Designing a nanobody against a MaoC family dehydratase

Target, a MaoC family dehydratase from an unclassified Novosphingobium: MSSAIEDFIRANEGQSQLSDWMLVDQDLIDRFADTTRDWMFMHVDAEKAAETEFGGTIAHGFLLLSLFAPLRGEIERPRVPGLRTGLNYGLDRVRFVSPVRSGSRIRARFTISELSLEAPDKLREVMDVTLEVEGSERPAVVARWLTMYLL

Starting nanobody (VHH): EVQLVESGGGLVRAGGSLRLSCAASLRSPSSRIHSSGWFRQDPGKEREFVAAIRWRGGITSYPDSVKGRFTISKDNARNAVYLQMNNLKPEDTAVYYCAVNLVIELDERRFRYWGQGTQVTVSS

Predicted complex (target, then binder):
């Protein structure tokens, strides 16, 4: 049992994977605005947003953060030996580095920076996440995302 | 950004089988198909979802009306999508459309690029 988990840690710690592109369109932004009740004009009012330095509507920072989950579902991940369930264990740091215009494509780069057993039945994972924007050298979001795997 | 050509339609007796093919021609060599689907439409009705496949991982989805009878598949090397239709029934008669996305769509049944359709007719 411990050797299977030790092999998993050795094979996967330090590995990076890149998701496919995802379109962030106005429909997605509007639905997030409705769900969260965040109707700030820069997200939902095309006419007023066009007058800003952004030149159009932009995605909520929290929308971009929430998309980590579906983007992680778009990478191929090795199975954790003995996994019962995985829990979102929070974030150590998040930076919203640059805005994402409606109509942009984003993708996430996930790097497993740490894998460690906190207990015989708990494997802690730290992922460095960089949310990239097509055509831009600056990322939209940089974060450290923690998951606890219950074994 | 992509052209889709369906083939393999035709006339078949109830209980029979048919295999539809869809060849995708991508304009850009860096483009990749993210997901594909098949839809069908009777005259005067809305298009009905039939099958979808996410190319990464091969995850498929079907409505209850075709589950167990139809199988969607893909060929990465040929940029092709297939629909194997078994135990066909007269109610499966429709124009069948191939669809693809080149990026992730949160609504897995929403597709941006469509073929022109191929007729499938199932006689009793």
């Amino acid at each position: 049992m411990s050797s299977a988990i030790e092999d998993f840690i050795r094979a996967n710690e330090g590995q990076s994977q890149l998701s496919d592109w995802m379109l962030v369109d106005q429909d997605l932004i509007d639905r997030f605005a409705d769900t969260t009740r965040d109707w700030m004009f820069m997200h939902v009012d095309a006419e007023k947003a066009a007058e800003t330095e952004f030149g159009g509507t932009i995605a909520h920072g929290f929308l971009l953060l929430s998309l980590f989950a579906p983007l992680r579902g778009e990478i191929e991940r090795p199975r954790v030996p003995g996994l019962r369930t995985g829990l979102n264990y929070g974030l150590d740091r998040v930076r919203f580095v640059s805005p994402v215009r409606s109509g942009s494509r984003i993708r996430a780069r996930f790097t497993i920076s740490e894998l460690s057993l906190e207990a015989p039945d708990k494997l802690r994972e730290v992922m460095d996440v960089t949310l990239e924007v097509e055509g831009s050298e600056r990322p939209a979001v940089v974060a450290r995302w923690l998951t606890m795997y219950l074994l | 950004e992509v052209q889709l050509v369906e083939s393999g339609g035709g006339l078949v007796r109830a209980g029979g089988s048919l295999r539809l093919s869809c060849a995708a021609s991508l304009r850009s060599p860096s483009s990749r198909i993210h997901s594909s689907g098949w839809f069908r439409q009777d005259p005067g009705k809305e298009r009905e979802f039939v099958a979808a496949i996410r190319w990464r991982g091969g995850i498929t989805s079907y409505p209850d009306s075709v589950k167990g009878r139809f199988t969607i598949s893909k060929d990465n090397a040929r940029n092709a999508v297939y629909l194997q239709m078994n135990n066909l029934k007269p109610e499966d008669t429709a124009v069948y459309y191939c669809a693809v996305n080149l990026v992730i769509e949160l609504d897995e049944r929403r597709f941006r690029y469509w073929g022109q359709g191929t007729q499938v007719t199932v006689s009793s």

The site combined an acidic surface (target Asp20, Asp25, Asp27, Glu74 and Glu76) with nonpolar side chains, including target Trp21, Met22, Leu28 and Pro70. In the binder's CDR3 loop, Val103 rested against target Trp21 and Arg105, and Leu106 against target Met22, Leu28 and Pro70. Between them, Ile104 contacted target Asp20, Trp21, Met22 and Glu74, with a backbone-to-backbone hydrogen bond to that tryptophan. Binder Arg32 and His34 (CDR1) and Arg56 (CDR2) converged on target Asp20, while binder Arg54 and Arg110 formed salt bridges with target Glu74 and Asp25, respectively.

Numbering is sequential along each chain and follows no antibody scheme, and all substitutions are in the binder. Every structure and binding outcome here was computed rather than measured.

Trial 1. Arg32Leu + Ile104Phe + Leu106Ile scored far below the starting design. No reliable bound structure emerged. Leucine could not keep the salt bridge to target Asp20, and two nonpolar CDR3 contacts changed shape, so lost charge, poor fit or both may have been responsible.

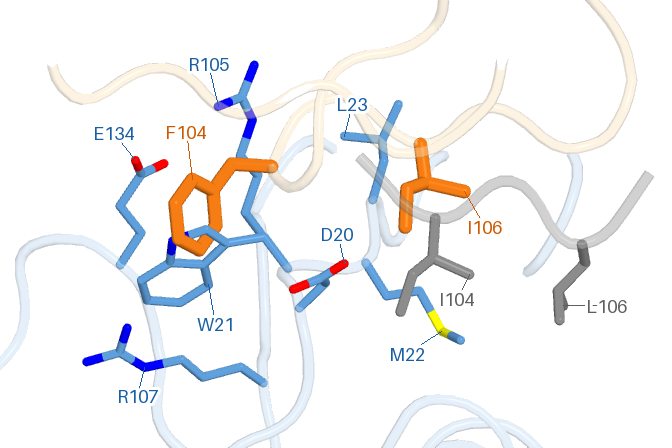
Ile104Phe and Leu106Ile overlaid on the earlier pose near target Asp20, Trp21 and Met22, with old side chains gray, new ones orange and target residues blue. Here and below, any dashes link polar atoms that lie close in one sampled model; the text counts only contacts that most of the models share.

Trial 2. His34Glu + Arg56Asn + Ile104Pro was predicted to bind much worse than the start, and its placement was uncertain. Glutamate may have been repelled by target Asp20, the histidine's hydrogen-bond partner. Proline restricts the backbone and lacks an amide hydrogen, which could have disturbed the pairing with target Trp21.

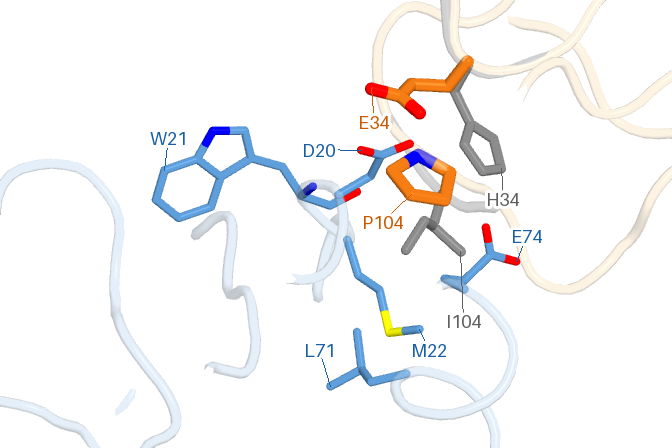
Ile104Pro and His34Glu overlaid on the earlier pose near target Asp20, Trp21 and Glu74.

Trial 3. Arg32Ser + Ile104Phe + Glu105Gly greatly underperformed the start in silico, giving no dependable pose. Binder Glu105 had only grazed target Leu23, so suspicion fell more naturally on the lost arginine or the bulky phenylalanine, though neither was tested alone.

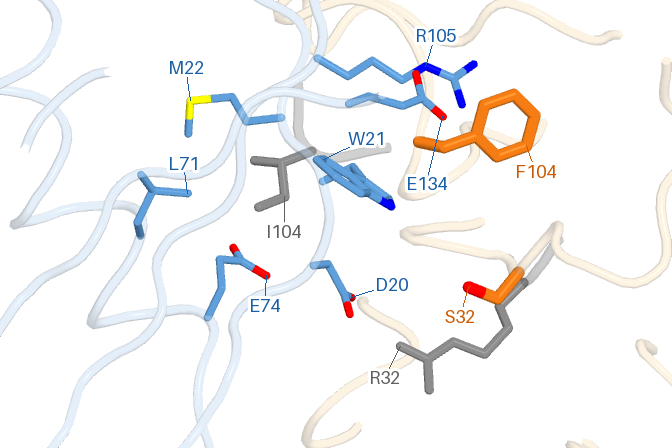
Ile104Phe and Arg32Ser overlaid on the earlier pose near target Asp20, Trp21 and Met22.

Trial 4. Leu106Val alone was predicted to be severely damaging relative to the start. The variant could not be placed with confidence. Valine is also nonpolar, but it is shorter and branches nearer the backbone, so it probably could not reach target Met22, Leu28 and Pro70 as leucine had.

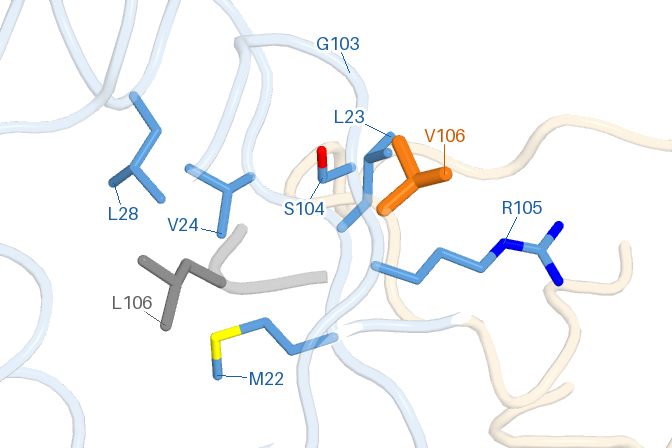
Leu106Val overlaid on the earlier pose near target Met22, Leu23 and Leu28.

Trial 5. His34Arg scored far below the start and yielded no trustworthy complex. A positive charge might seem a good partner for target Asp20, but the long arginine may not have fitted where the compact histidine made its hydrogen bond.

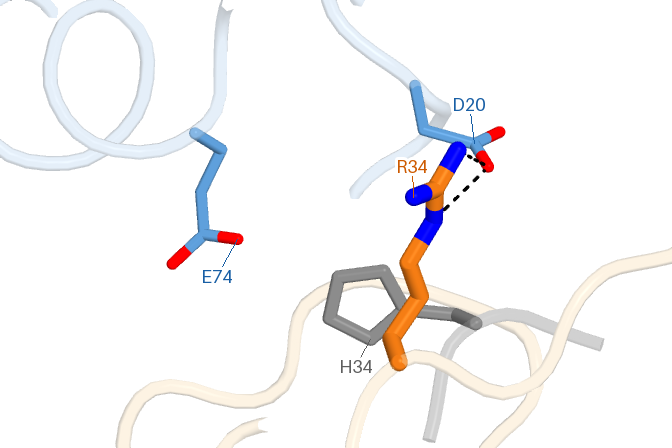
His34Arg with target Asp20 and Glu74.

Trial 6. With Val103Asp + Glu105Gly + Arg110Tyr, predicted binding was far weaker than at the start, and the pose was unresolved. Aspartate put a charge where valine had lain against target Trp21, and tyrosine could not form the salt bridge to target Asp25. Either could have hurt, as could glycine's flexibility.

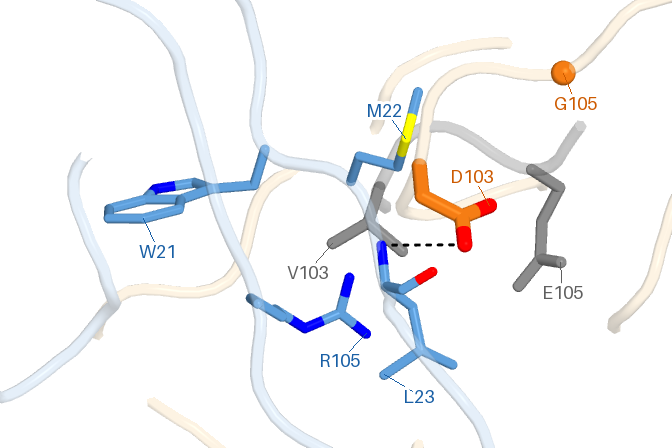
Val103Asp and Glu105Gly with target Trp21, Leu23 and Arg105.

Trial 7. Arg32Lys + Ile104Gln + Glu105Asp scored far below the start, which remained the best design so far. No convincing pose was found. Two substitutions preserved charge, making polar glutamine beside target Trp21 and Met22 a plausible but unproven cause.

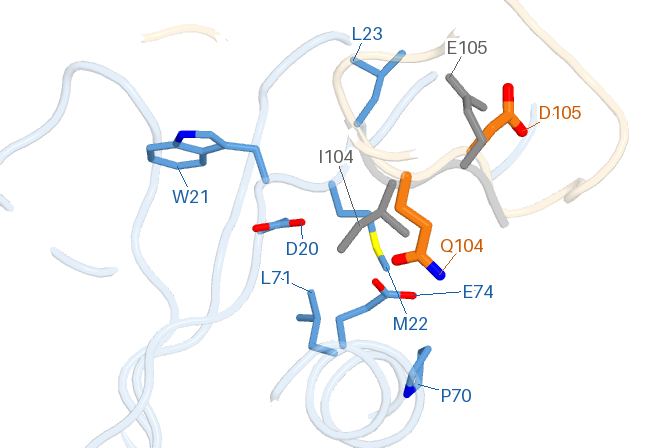
Ile104Gln and Glu105Asp overlaid on the earlier pose near target Trp21, Met22 and Leu23.

Trial 8. Gly57Arg outperformed the start in silico and was carried forward. This CDR2 glycine had made no lasting contact, whereas arginine hydrogen-bonded to the backbone of target Gly73 and lay against target Glu74. A long, positive side chain probably suited this acidic helix end. Binder Arg56 also gained contacts with target Gln17 and Ile75, while binder Arg32 lost its salt bridge and Arg54 its packing against target Glu74.

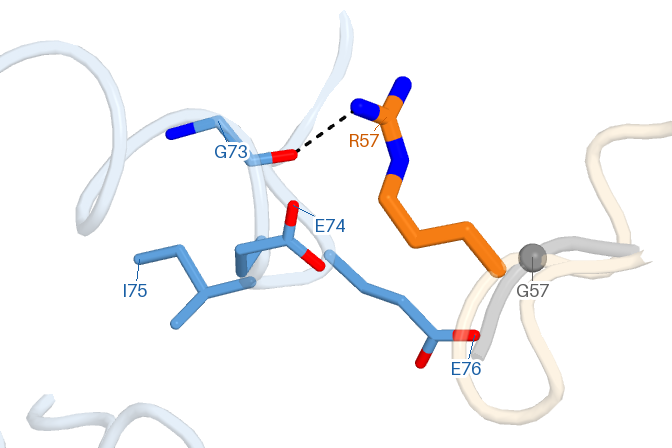
Gly57Arg with target Gly73, Glu74, Ile75 and Glu76.

Trial 9. Arg57Lys was predicted to be tolerated, scoring about level with the best design so far. Lysine kept both of arginine's contacts and added a hydrogen bond to the backbone of target Ile75, suggesting that either long, basic residue could serve. Arg57 stayed.

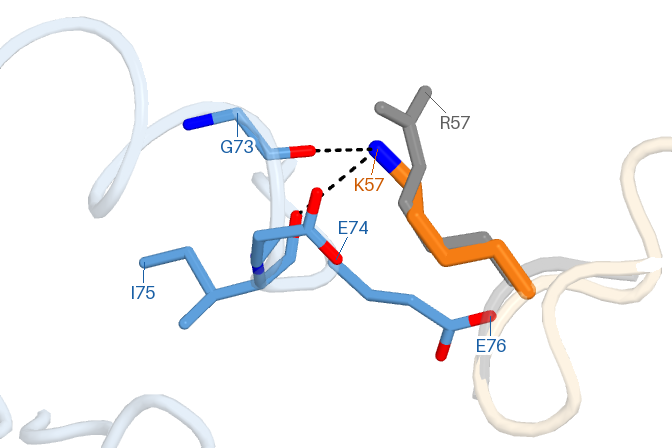
Arg57Lys with target Gly73, Glu74 and Ile75.

Trial 10. Arg56Gln + Arg57Lys + Val103Ile was predicted to bind much more weakly than the trial 8 design, with no reliable placement. Lysine alone had been tolerated, which pointed toward the loss of the Arg56 salt bridge to target Asp20, the extra bulk beside target Trp21, or the combination.

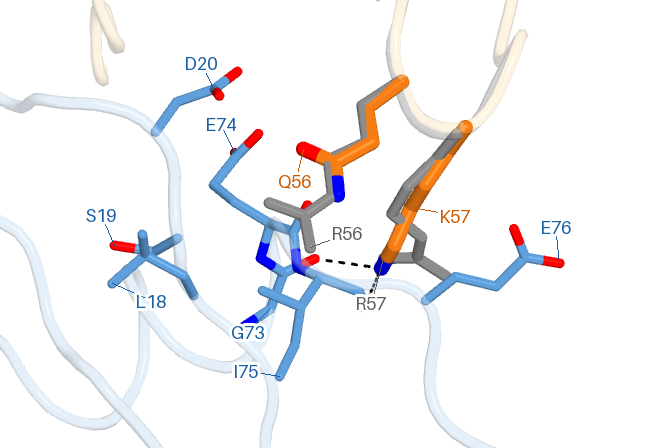
Arg56Gln and Arg57Lys with target Leu18, Asp20, Gly73 and Glu74.

Trial 11. Glu105Gln + Leu106Met + Arg110Lys scored above the trial 8 design, and all three were kept. Methionine preserved leucine's contacts and also reached target Leu67, perhaps filling the nonpolar patch better. Lys110 formed a salt bridge with target Asp25, which arginine by then only brushed, and Gln105 made slight contact with target Leu23 and Asp25. Binder Ile104 gained a second backbone hydrogen bond, to target Leu23, although binder Glu1 and Arg112 lost salt bridges. The gain could not be assigned to one substitution.

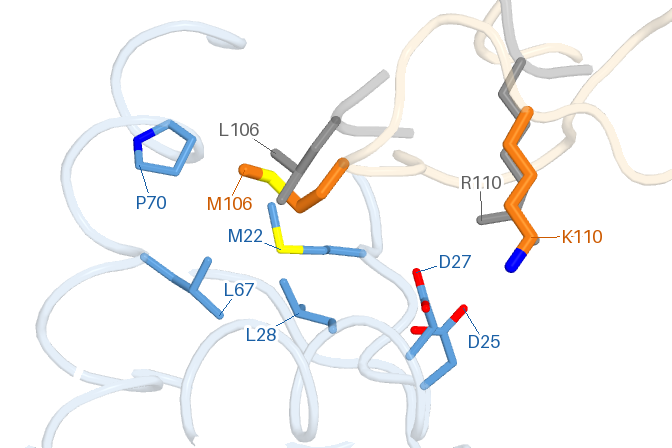
Leu106Met and Arg110Lys with target Met22, Asp25, Leu28, Leu67 and Pro70.

Trial 12. Val103Gly + Ile104Ala + Asp107Val was predicted to be highly damaging to the best design so far, leaving no credible pose. Binder Asp107 had only skimmed target Arg31, so stripping two side chains from the surface around target Trp21 seemed the likelier explanation.

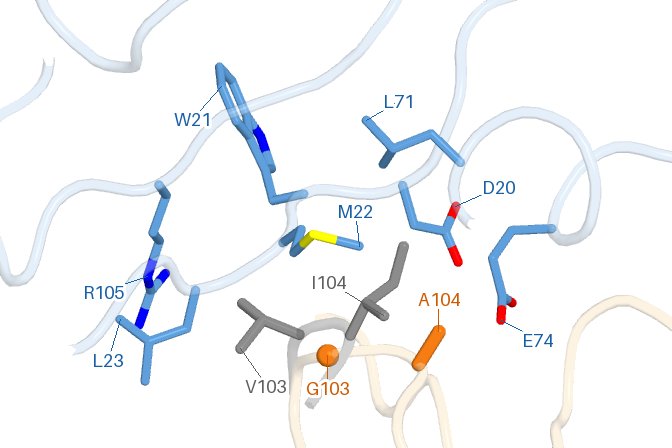
Ile104Ala and Val103Gly overlaid on the earlier pose near target Trp21, Met22 and Arg105.

Trial 13. Arg56Asn scored about the same as the trial 11 design and was not adopted. Asparagine exchanged contacts with target Leu18, Asp20 and Ile75 for a hydrogen bond to the backbone of target Glu74, and binder His34 switched its hydrogen bond from target Asp20 to Glu74. The Arg56 salt bridge thus appeared dispensable, cautioning against blaming its loss alone for trials 2 and 10.

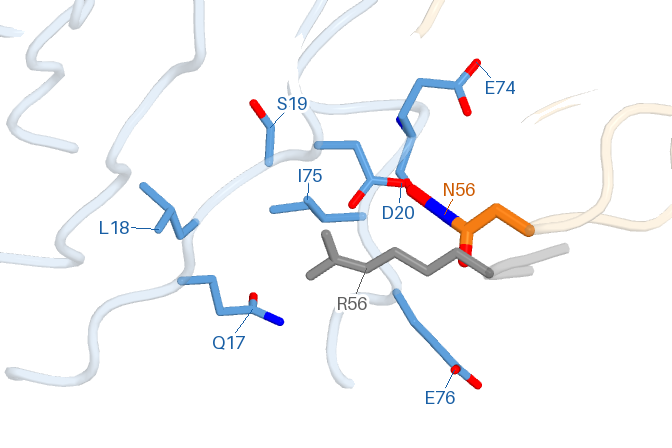
Arg56Asn with target Leu18, Asp20, Glu74 and Ile75.

Trial 14. Asp107Asn + Glu108Pro + Arg112Ser was predicted to bind more tightly and became the best design so far. Asn107 hydrogen-bonded to target Asp27, where a neutral amide plausibly suited better than another acid. Positions 108 and 112 made no persistent contact before or after, though proline may have stiffened the loop. Binder Arg56 shifted from target Leu18 and Asp20 toward target Gly73, Glu74 and Ile75. The individual contributions remained unresolved.

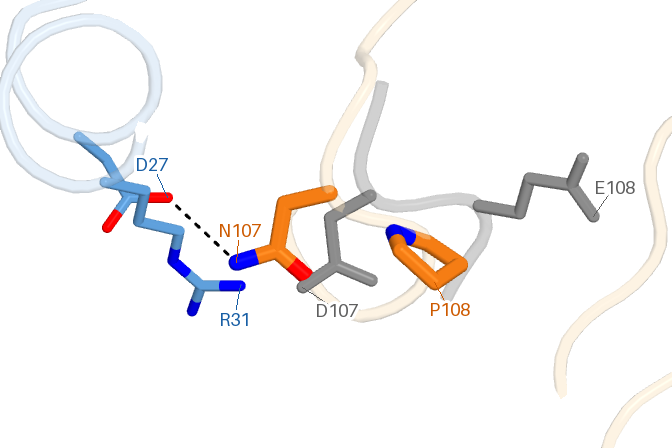
Asp107Asn and Glu108Pro with target Asp27 and Arg31.

Trial 15. His34Ile + Val103Ile + Met106Gln underperformed the trial 14 design in silico by a wide margin. Ile34 still lay against target Asp20, and Ile103 added target Leu23 to valine's contacts. Gln106, however, lost target Leu67 and Pro70, suggesting that a polar side chain of similar length could not replace methionine. The isoleucines may also have contributed, and binder Arg56 and Gln105 lost hydrogen bonds.

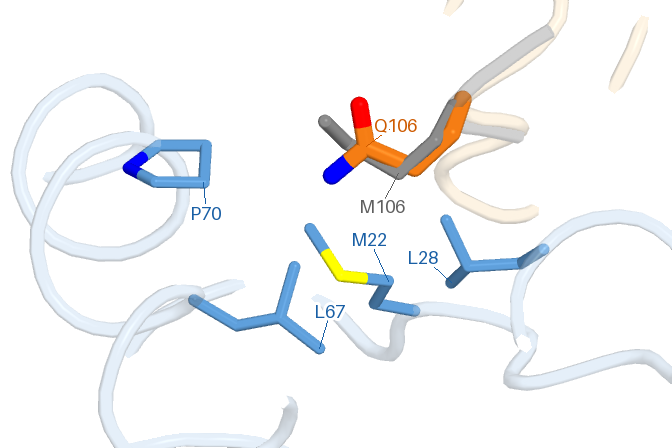
Met106Gln with target Met22, Leu28, Leu67 and Pro70.

Trial 16. Arg57Lys, now made in the trial 14 design, left predicted binding essentially unchanged, and arginine was retained. The hydrogen bond to target Gly73 dwindled to a light touch, so that bond alone probably did not explain the value of a basic residue here.

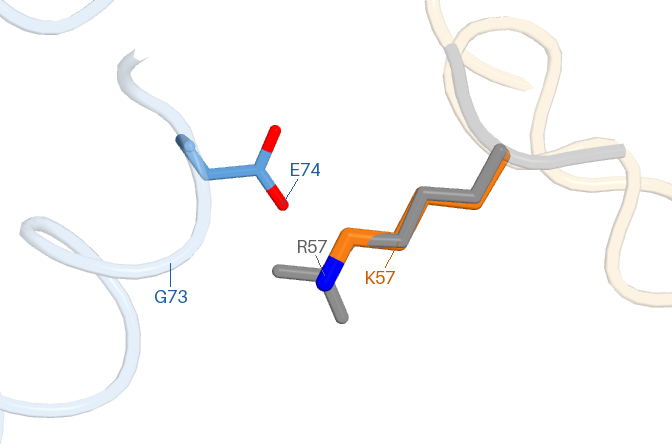
Arg57Lys with target Gly73 and Glu74.

The best design overall came from trial 14 and carried Gly57Arg + Glu105Gln + Leu106Met + Asp107Asn + Glu108Pro + Arg110Lys + Arg112Ser. It scored far above the start, with a confidently modelled interface.

Final nanobody: EVQLVESGGGLVRAGGSLRLSCAASLRSPSSRIHSSGWFRQDPGKEREFVAAIRWRRGITSYPDSVKGRFTISKDNARNAVYLQMNNLKPEDTAVYYCAVNLVIQMNPRKFSYWGQGTQVTVSS

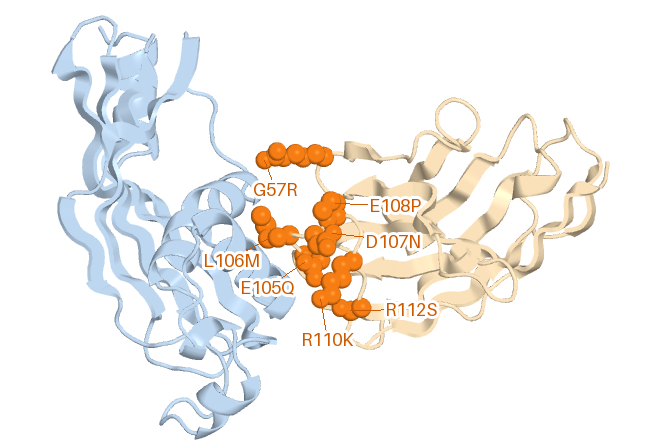
The whole final complex, with the target pale blue, the binder pale orange and side chains that differ from the start as orange spheres.

Against this target, the predictions favor a nonpolar CDR3 core: Val103 against target Trp21, Ile104 pairing its backbone with target Trp21 and Leu23, and methionine or leucine at 106 on the patch around target Met22, Leu28 and Pro70. Beside that core, they favor amides at binder positions 105 and 107 and a basic residue at 110, facing target Asp25 and Asp27, although these were only tested in groups. In CDR2 they favor arginine or lysine at 57, near target Gly73 and Glu74; Gly57Arg was the only gain isolated to one substitution. Binder Arg54 paired with target Glu74 but was never varied, while position 56 tolerated asparagine.

The predictions argue most directly against valine at binder position 106 and arginine at 34. Every combination that altered binder Arg32, His34, Val103 or Ile104 also scored far lower, so those residues are best kept, and shrinking the core or making it polar is best avoided.